A phenylalanine on a loop is the most distinctive residue of this site on the target, a tautomerase cis-CaaD-like domain-containing protein. The rest of the site mixes small and hydrophobic helix residues with acidic and basic side chains. The binder was a 64-residue minibinder with two helices joined by a loop. All structures and binding effects described here were inferred by computation, and none was observed in an experiment.

Target sequence: MPFYQVFHSIDLSPSQKDSLARIITDAHTAATGALRLFVNVEFYHNTNPFQYIGGLRRPNNKLIGWVRPRGEAGEHLMKEVAKEIQEGWDNTVGSVGEKELSALWINDTMLTGVKFGAILPRAFEDQAWFEEHKAEFQERARKGDELFSEAIQGNIINRSS

Starting binder: MTEEEKKERERKRLLKVAKKSAENFAYFAEQLEKNGGKGEEEALAQMGVLAFQFPQAVEALKKL

The two are predicted to dock like this:
């Protein structure tokens, strides 16, 4: 279950946030094959002026990712994801001055978790996990939950069903 | 967003999935040749994920 936290000092429009969330989700899932419904993105507008880089007071923008471990394969994949996220930020927000994304970290120490009441699979096991819980996800989709309607339609396995 | 714009966005996403799947599959195949078994389990596991994902992305593009 990847969790991406965007801490930003500058003001971001709802449209910019929507675009960044989509860019992050697309980058992570295209690289890893993780389920889109696993990807969480949250924005934290930090108006606190007491932010520091190198000991100097400098309000800034930063992004922290938390992902499941994939060993050495994970390092390669996350470098590509980080590069895509950086490019997406630069194109959506900007790369100069207060608009710059000062730092992007991805941590692979997410040992385990729970998603919608189910224990998360290990990395590489998402498709089997989805099939195991598919009936519950289909029921939520039938009840009108757009997230699960999108998950059923957007999950490549489900299109063949 | 219009239905045409939604389809165009989804097309771009699926093309990225297909491209990244192929690129990373080849990358890990090359690493297996070079690394004498280090990280082999994770590389093979990820290649399996990508091999599953790639044809599904192509099939989804055909239906779009």
């Amino acid at each position: 279950m990847p969790f991406y936290q965007v801490f930003h000092s500058i003001d971001l429009s709802p449209s910019q946030k929507d675009s960044l969330a989509r860019i992050i989700t697309d980058a992570h899932t295209a690289a890893t094959g993780a389920l889109r419904l696993f990807v969480n993105v949250e924005f934290y507008h930090n108006t606190n002026p007491f932010q520091y880089i190198g000991g100097l007071r400098r309000p800034n923008n930063k992004l922290i990712g938390w992902v499941r471990p994939r060993g050495e394969a994970g390092e390669h994949l996350m470098k590509e994801v980080a590069k895509e996220i950086q490019e997406g930020w630069d194109n959506t927000v900007g790369s100069v001055g207060e608009k710059e994304l000062s730092a992007l970290w991805i941590n692979d120490t997410m040992l385990t978790g729970v998603k919608f009441g189910a224990i998360l699979p290990r990395a590489f096991e998402d498709q089997a996990w989805f099939e195991e819980h598919k009936a519950e996800f289909q029921e939520r989709a039938r009840k009108g939950d757009e997230l699960f309607s999108e998950a059923i339609q957007g999950n490549i396995i489900n299109r063949s069903s | 967003m219009t239905e045409e714009e939604k389809k165009e966005r989804e097309r771009k996403r699926l093309l990225k999935v297909a491209k990244k799947s192929a690129e990373n599959f080849a990358y890990f195949a090359e690493q297996l040749e070079k690394n004498g078994g280090k990280g082999e389990e994770e590389a093979l596991a990820q290649m399996g994920v990508l091999a599953f994902q790639f044809p599904q992305a192509v099939e989804a593009l055909k239906k779009l």

In the starting model, the binder's first helix ran past target residues R22, D26, A30, H76 and L77. Its connecting loop lay by the target's E72, and its second helix covered the phenylalanine, F124, before reaching I156 and I157. Each trial made one or two substitutions in the best design so far and was compared with it.

## Trial 1: V17T

In models of the complex, the V17T variant bound about as favorably as the starting design. V17, in the binder's first helix, rested against the target's A30. Threonine has a similar shape but swaps a methyl group for a hydroxyl, and it only grazed A30. The looser contact apparently mattered little, and the starting design was kept.

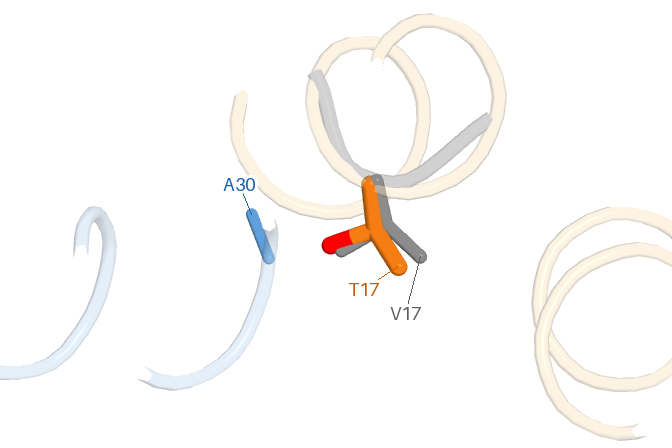
V17T beside target A30, with the old side chain in gray, the new one in orange and the target's residues in blue. In every panel, a dashed line is a polar contact in that particular model; only those that persist from model to model count as bonds in the text.

## Trial 2: A60I

With A60I, the binder was predicted to bind less strongly. A60, near the end of the second helix, had only brushed the target's R159. The isoleucine variant could not be placed reliably on the target, so its contacts offered no explanation. A bulky, branched side chain may have been hard to accommodate there. Alanine stayed.

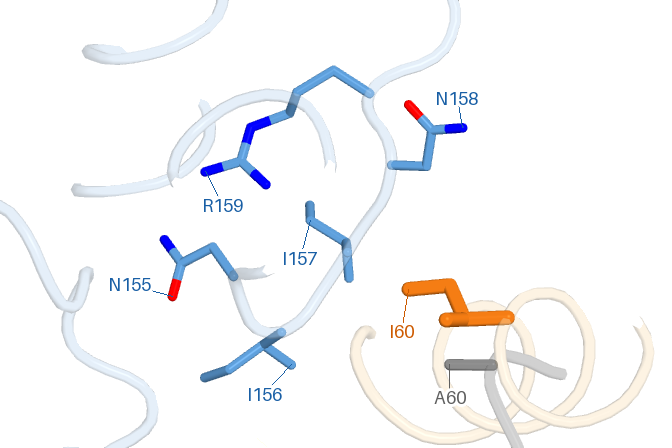
A60I with target residues N155 through R159.

## Trial 3: V17Y and L50I

Put simply, V17Y with L50I left the binder sticking about as tightly as before in the model. Y17 kept valine's contact with the target's A30 and also reached I156, while I50, in the second helix, lost leucine's faint touch on A31. The binder's Q53 gained contacts with target G33 and I156, including a hydrogen bond to the G33 backbone, but its K16 left A30. Gains and losses may have canceled, and neither substitution was kept.

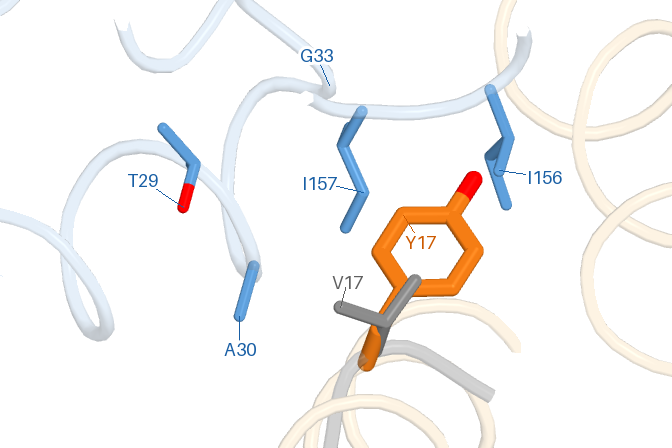
V17Y with target T29, A30, G33, I156 and I157.

## Trial 4: A43K

The binder with A43K was a stronger predicted hit than the starting design. A43, early in the second helix, had scarcely reached the target's A73, whereas lysine lay against E72. A long, positively charged side chain plausibly suited this acidic neighbor, although no salt bridge was evident at this stage. A43K was carried forward.

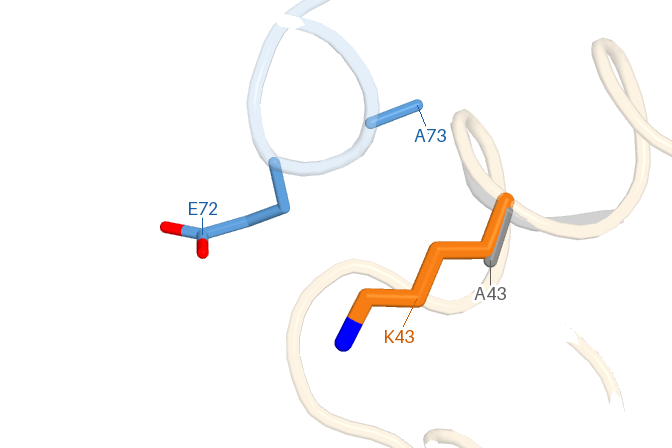
A43K near target E72 and A73.

## Trial 5: L50G

L50G weakened predicted affinity relative to the best design so far. The leucine's marginal contact with the target's A31 disappeared, and a new hydrogen bond from the binder's N24 to the A31 backbone did not compensate. Isoleucine had lost the same contact without a net penalty, albeit alongside V17Y. The likelier cause was therefore within the binder, since glycine removes hydrophobic bulk and tends to destabilize helices. Leucine was retained.

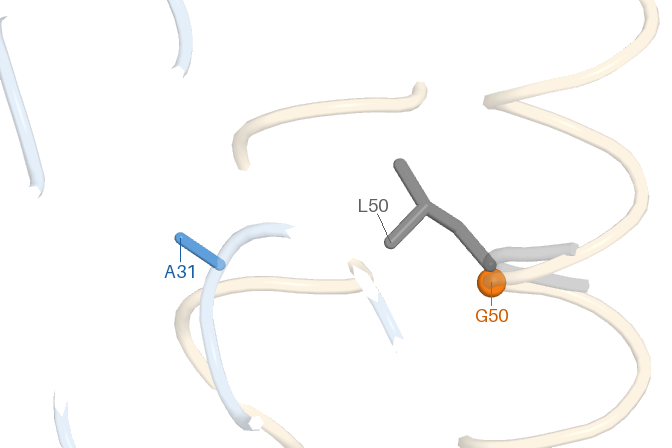
L50G beside target A31.

## Trial 6: S21D and Q46L

Here is what S21D with Q46L did: it lowered computed affinity sharply. Q46, in the second helix, had hydrogen-bonded to the backbone of the target's T32 while lying against L77 and F124. S21, in the first helix, had just skimmed A30. The variant had no dependable binding position. Leucine cannot make glutamine's hydrogen bond, and aspartate put a charge beside a nonpolar residue, so either could have been responsible. Both were discarded.

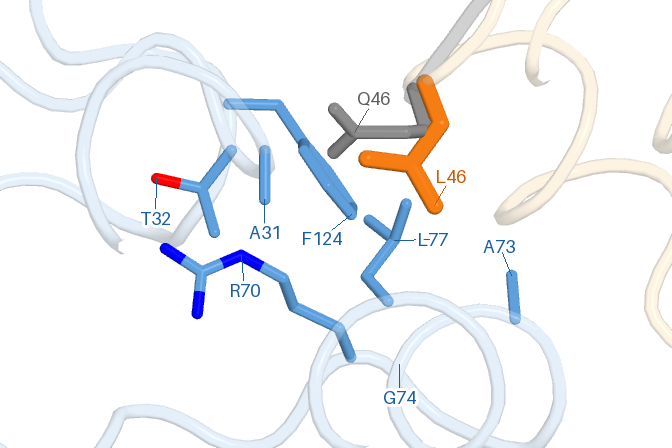
Q46L among target residues including T32, A73, L77 and F124.

## Trial 7: R13Y and E33A

The modeled variant carrying R13Y and E33A bound more favorably than the best design so far. R13, in the first helix, had touched the target's D26 and R36, placing its positive charge close to that of R36. Tyrosine kept those neighbors, removed the likely repulsion and hydrogen-bonded to T29. Binder position 33 had no consistent target contact with either side chain.

Elsewhere, the binder's E10 formed a salt bridge with target R159 and its V17 reached I156, although its E40 came near the like-charged E72 and its E42 left G71. Tyrosine offered the more direct explanation, but the trial did not separate the two substitutions. Both were carried forward.

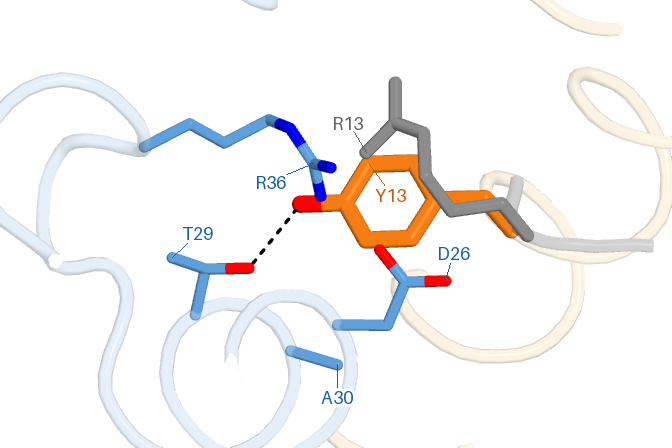
R13Y with target D26, T29, A30 and R36.

## Trial 8: S21N and Q46V

Once given S21N and Q46V, the binder was expected to bind less strongly. N21 touched the target's A30 as lightly as serine had. V46 still met L77 and F124 but could not hydrogen-bond to the T32 backbone. A salt bridge that had by then formed between binder K20 and target E80 was also lost. The result suggested that hydrophobic contact alone was not enough at position 46, though S21N may have contributed. Neither was adopted.

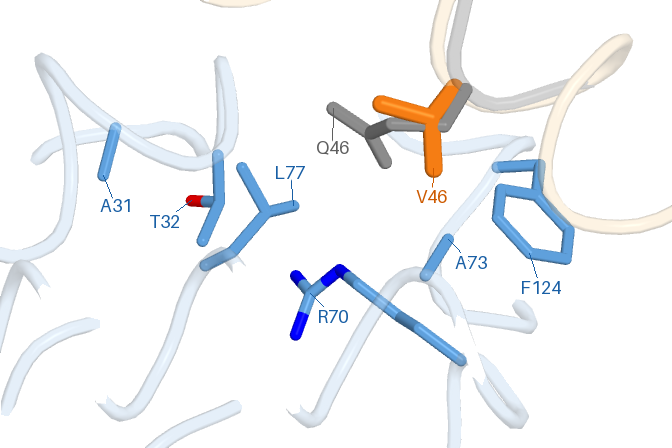
Q46V with target residues including T32, L77 and F124.

## Trial 9: G36P and A45M

G36P and A45M together made the binder stick more tightly in the prediction. Position 45, in the second helix, contacted the target's F124 before and after, but methionine's long, flexible side chain can cover more of an aromatic ring than alanine can. Position 36, in the binder's loop, stayed clear of the target, and proline may have stiffened that loop.

Nearby, binder K38 settled against target E72, E42 against G71 and Q46 against A73. Binder E40 moved away from E72, while K43 lost a salt bridge it had acquired with that residue. The gain could not be assigned to either substitution alone, and both were kept.

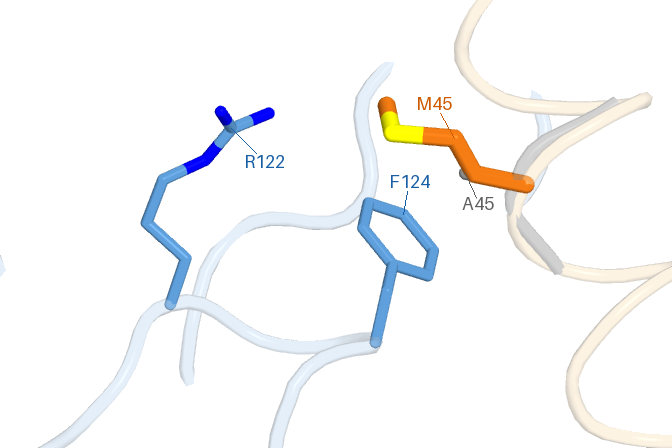
A45M next to target R122 and F124.

## Trial 10: K16N and M45I

The binder with K16N and M45I was a far weaker predicted hit than the best design so far. K16, in the first helix, had lain against the target's A30 and formed a salt bridge with E84. The shorter, neutral asparagine hardly reached either. I45 still contacted F124, but the binder's E42 lost R70. The missing salt bridge was the most visible damage, although branched isoleucine may also have fitted less well than methionine. The pair was dropped.

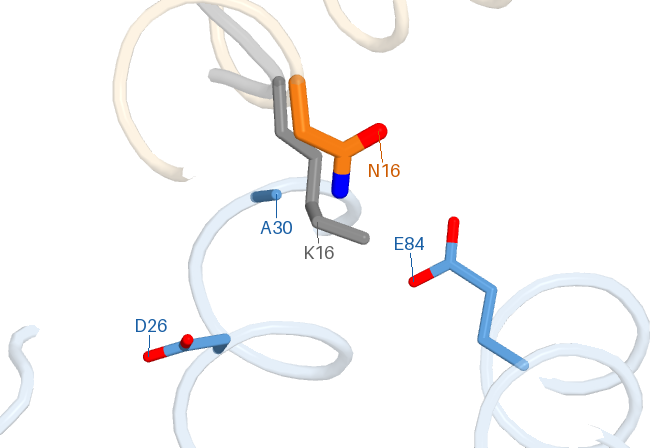
K16N with target D26, A30 and E84.

## Trial 11: Y13F

Y13F weakened modeled affinity for the target. Phenylalanine kept the ring against the target's D26 and R36 but, lacking the hydroxyl, lost the hydrogen bond to T29. This substitution isolated a single chemical group, making it good evidence that tyrosine contributed more than bulk and relief from charge repulsion. Y13 stayed.

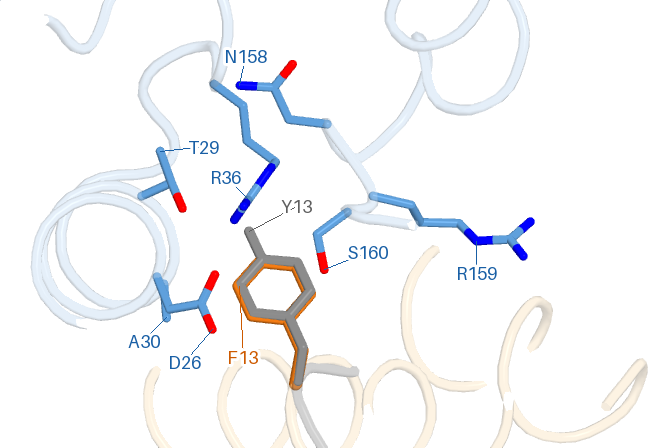
Y13F with target residues including D26, T29, A30 and R36.

## Trial 12: G39N

The effect of G39N was to lower predicted affinity. G39, in the binder's loop, had only brushed the target's E72, and asparagine made fuller contact. The binder's K43 regained its salt bridge with E72 and its Q56 reached I157, but E42 lost target G71 and Q46 lost A73. The loop may have needed glycine's small size or backbone freedom to seat the second helix. Glycine was kept.

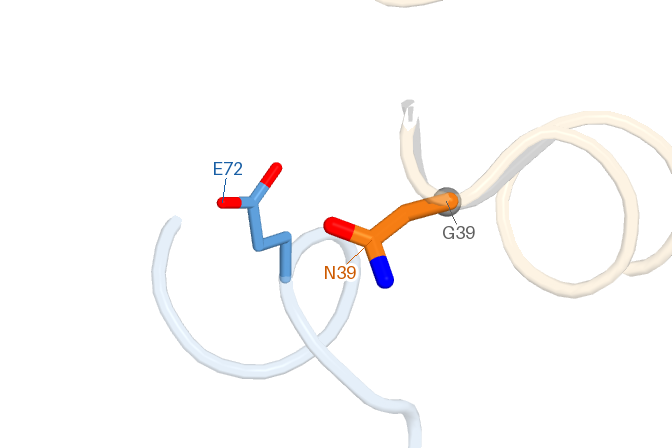
G39N beside target E72.

## Trial 13: Q46R and V49L

In the modeling, the variant with Q46R and V49L bound far less favorably than the best design so far. Q46 had been fitted among the target's A73, L77 and F124 with its hydrogen bond to the T32 backbone, and V49, a helical turn away, also touched F124. No trustworthy arrangement emerged for the variant. Two larger side chains, one of them charged, may have crowded this largely nonpolar patch. Neither was taken forward.

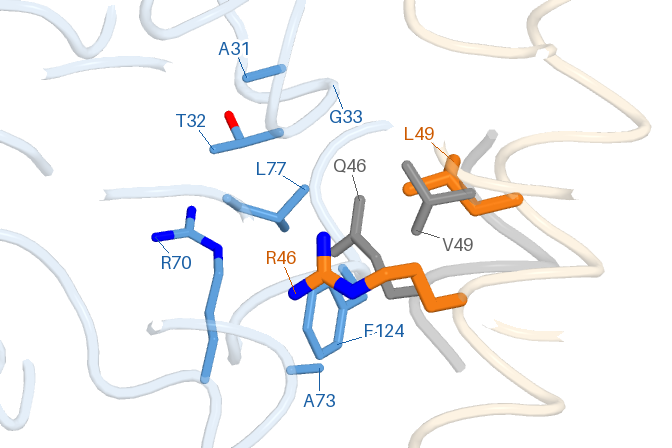
Q46R and V49L with target residues including T32, A73, L77 and F124.

## Trial 14: K16N and N24D

With K16N and N24D, the binder was predicted to bind much less strongly, and its position on the target became uncertain. N24, in the first helix, had hydrogen-bonded to the target's H76 and E80 and rested on L77. Aspartate cannot donate hydrogen bonds as asparagine does, and would probably repel E80. K16N again removed the charge that paired with E84. Both variants containing K16N suffered large predicted losses, though it was never tried alone. Both substitutions were set aside.

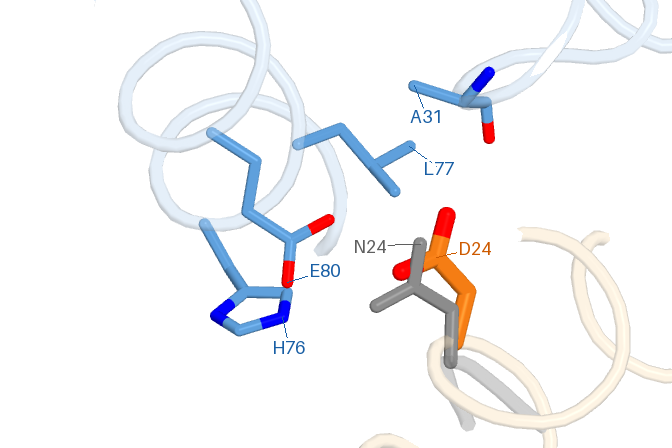
N24D with target A31, H76, L77 and E80, shown with the variant laid onto the earlier design's pose.

## Trial 15: V17T

V17T, now on a different background, left the binder sticking about as before in the model. This time threonine held valine's contact with the target's A30, and the binder's E10 picked up target S160. As in trials 1 and 3, position 17 seemed tolerant of changes in polarity or size. Valine remained.

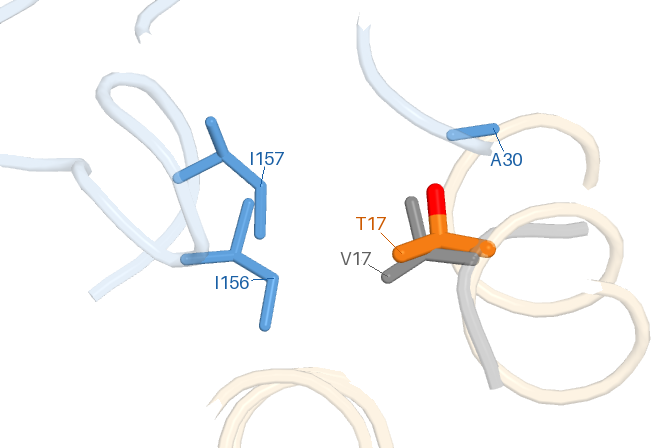
V17T with target A30, I156 and I157.

## Trial 16: G39H

The binder with G39H was a weaker computed hit than the best design so far. Histidine made closer contact with the target's E72 than glycine had, and the binder's E42 gained a hydrogen bond to the E72 backbone. However, binder K38 lost E72 and E42 lost R70. As with asparagine, adding a side chain here appeared to disturb neighboring contacts that were worth more than the new ones. G39 stayed.

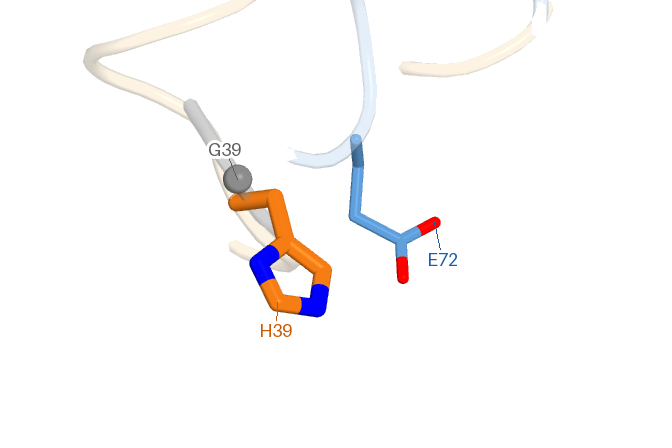
G39H beside target E72.

## Trial 17: E42I and Q53M

E42I with Q53M weakened predicted affinity. Both replaced polar side chains in the second helix with hydrophobic ones. I42 kept the target's G71 and F124 but lost R70, whose charge had complemented the glutamate. M53 lay against A30 and G33, giving up glutamine's hydrogen bond to the A30 backbone and its contact with I157. Either loss could have explained the result, and neither substitution was kept.

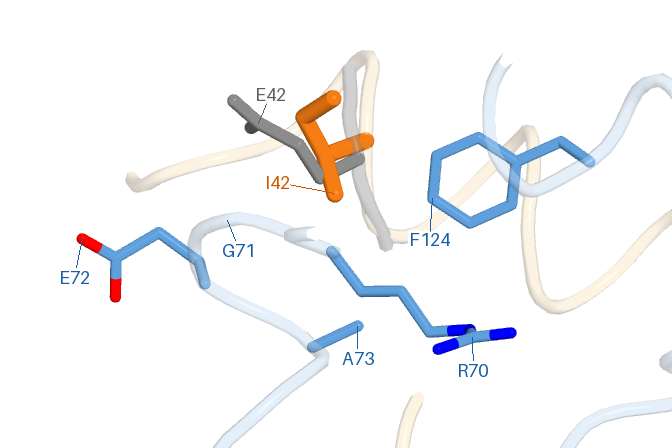
E42I with target R70, G71, E72, A73 and F124.

## Trial 18: Y13R and M45A

Y13R and M45A, which restored two starting residues, lowered computed affinity. R13 still touched the target's D26, but it lost the hydrogen bond to T29 and brought positive charge back near R36. A45 met F124 with a much smaller side chain, and binder K20 lost its salt bridge to target E80. Because A33 and P36 remained, the trial supported the value of Y13 and M45 as a pair. The reversions were not adopted.

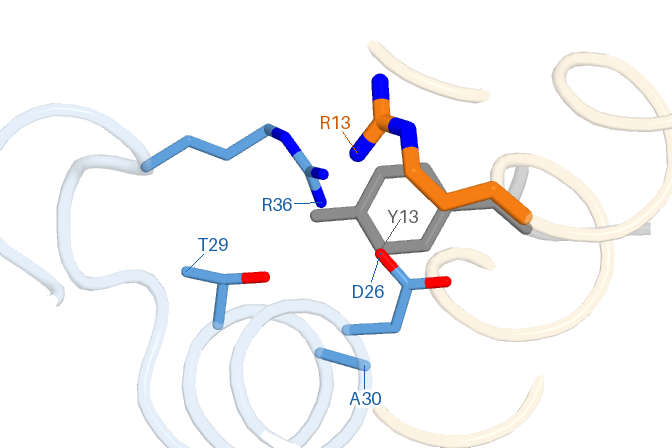
Y13R with target D26, T29, A30 and R36.

## Trial 19: Q56E

The Q56E variant was modeled to bind about as favorably as the best design so far. Glutamine and glutamate, late in the second helix, both rested against the target's I156. Their similar shapes probably mattered more to this contact than their different charges. Glutamine was retained.

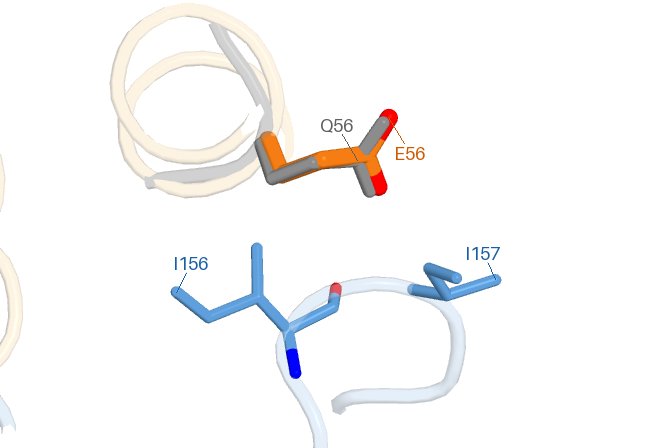
Q56E near target I156 and I157.

## The final design

The best design overall came from trial 9 and carried R13Y, E33A, G36P, A43K and A45M. It was predicted to bind far better than the starting design, and its interface was modeled with confidence.

Final binder: MTEEEKKERERKYLLKVAKKSAENFAYFAEQLAKNPGKGEEEKLMQMGVLAFQFPQAVEALKKL

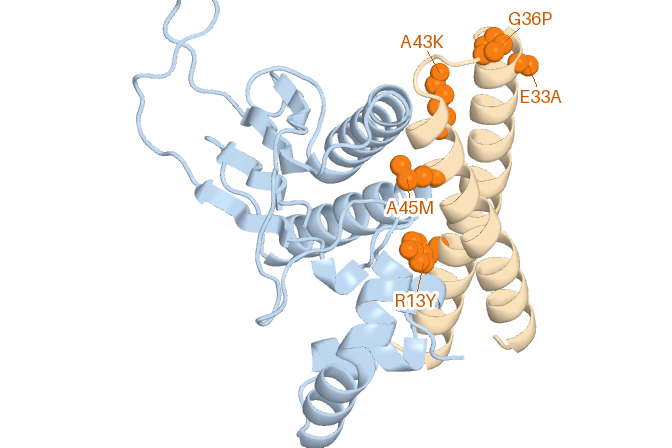
The whole final complex, with the target in pale blue, the binder in pale orange and the side chains that differ from the start as orange spheres.

## What the target wants from a binder

Along the binder's first helix, the predictions favored tyrosine at 13, with its ring against the target's D26 and R36 and its hydroxyl bonded to T29. They also favored lysine at 16 to pair with E84 and asparagine at 24 to hydrogen-bond with H76 and E80, though both were changed only in pairs. Binder K20, Y27 and F28 completed this face against target E80, H76 and L77, but were never varied.

Along the second helix, the predictions favored surrounding the target's F124 with methionine at 45, valine at 49 and glutamine at 46. Every variant that replaced Q46 was predicted to bind worse, always with a second substitution present. Glutamines at 46 and 53 could both touch nonpolar surface and bond to the target's backbone. Near the binder's loop, the models preferred glutamate at 42 beside target R70, lysine at 43 beside E72 and glycine at 39. A33 and P36 arrived with favorable pairs, but their own contributions were unresolved.

The predictions argued against positive charge near the target's R36, negative charge facing E80, and hydrophobic replacements that sacrifice hydrogen bonds to its backbone. They also disfavored asparagine or histidine at binder position 39, glycine at 50 and isoleucine at 60. Positions 17 and 56 tolerated the changes tried, and extra contacts alone were no guarantee of better predicted binding.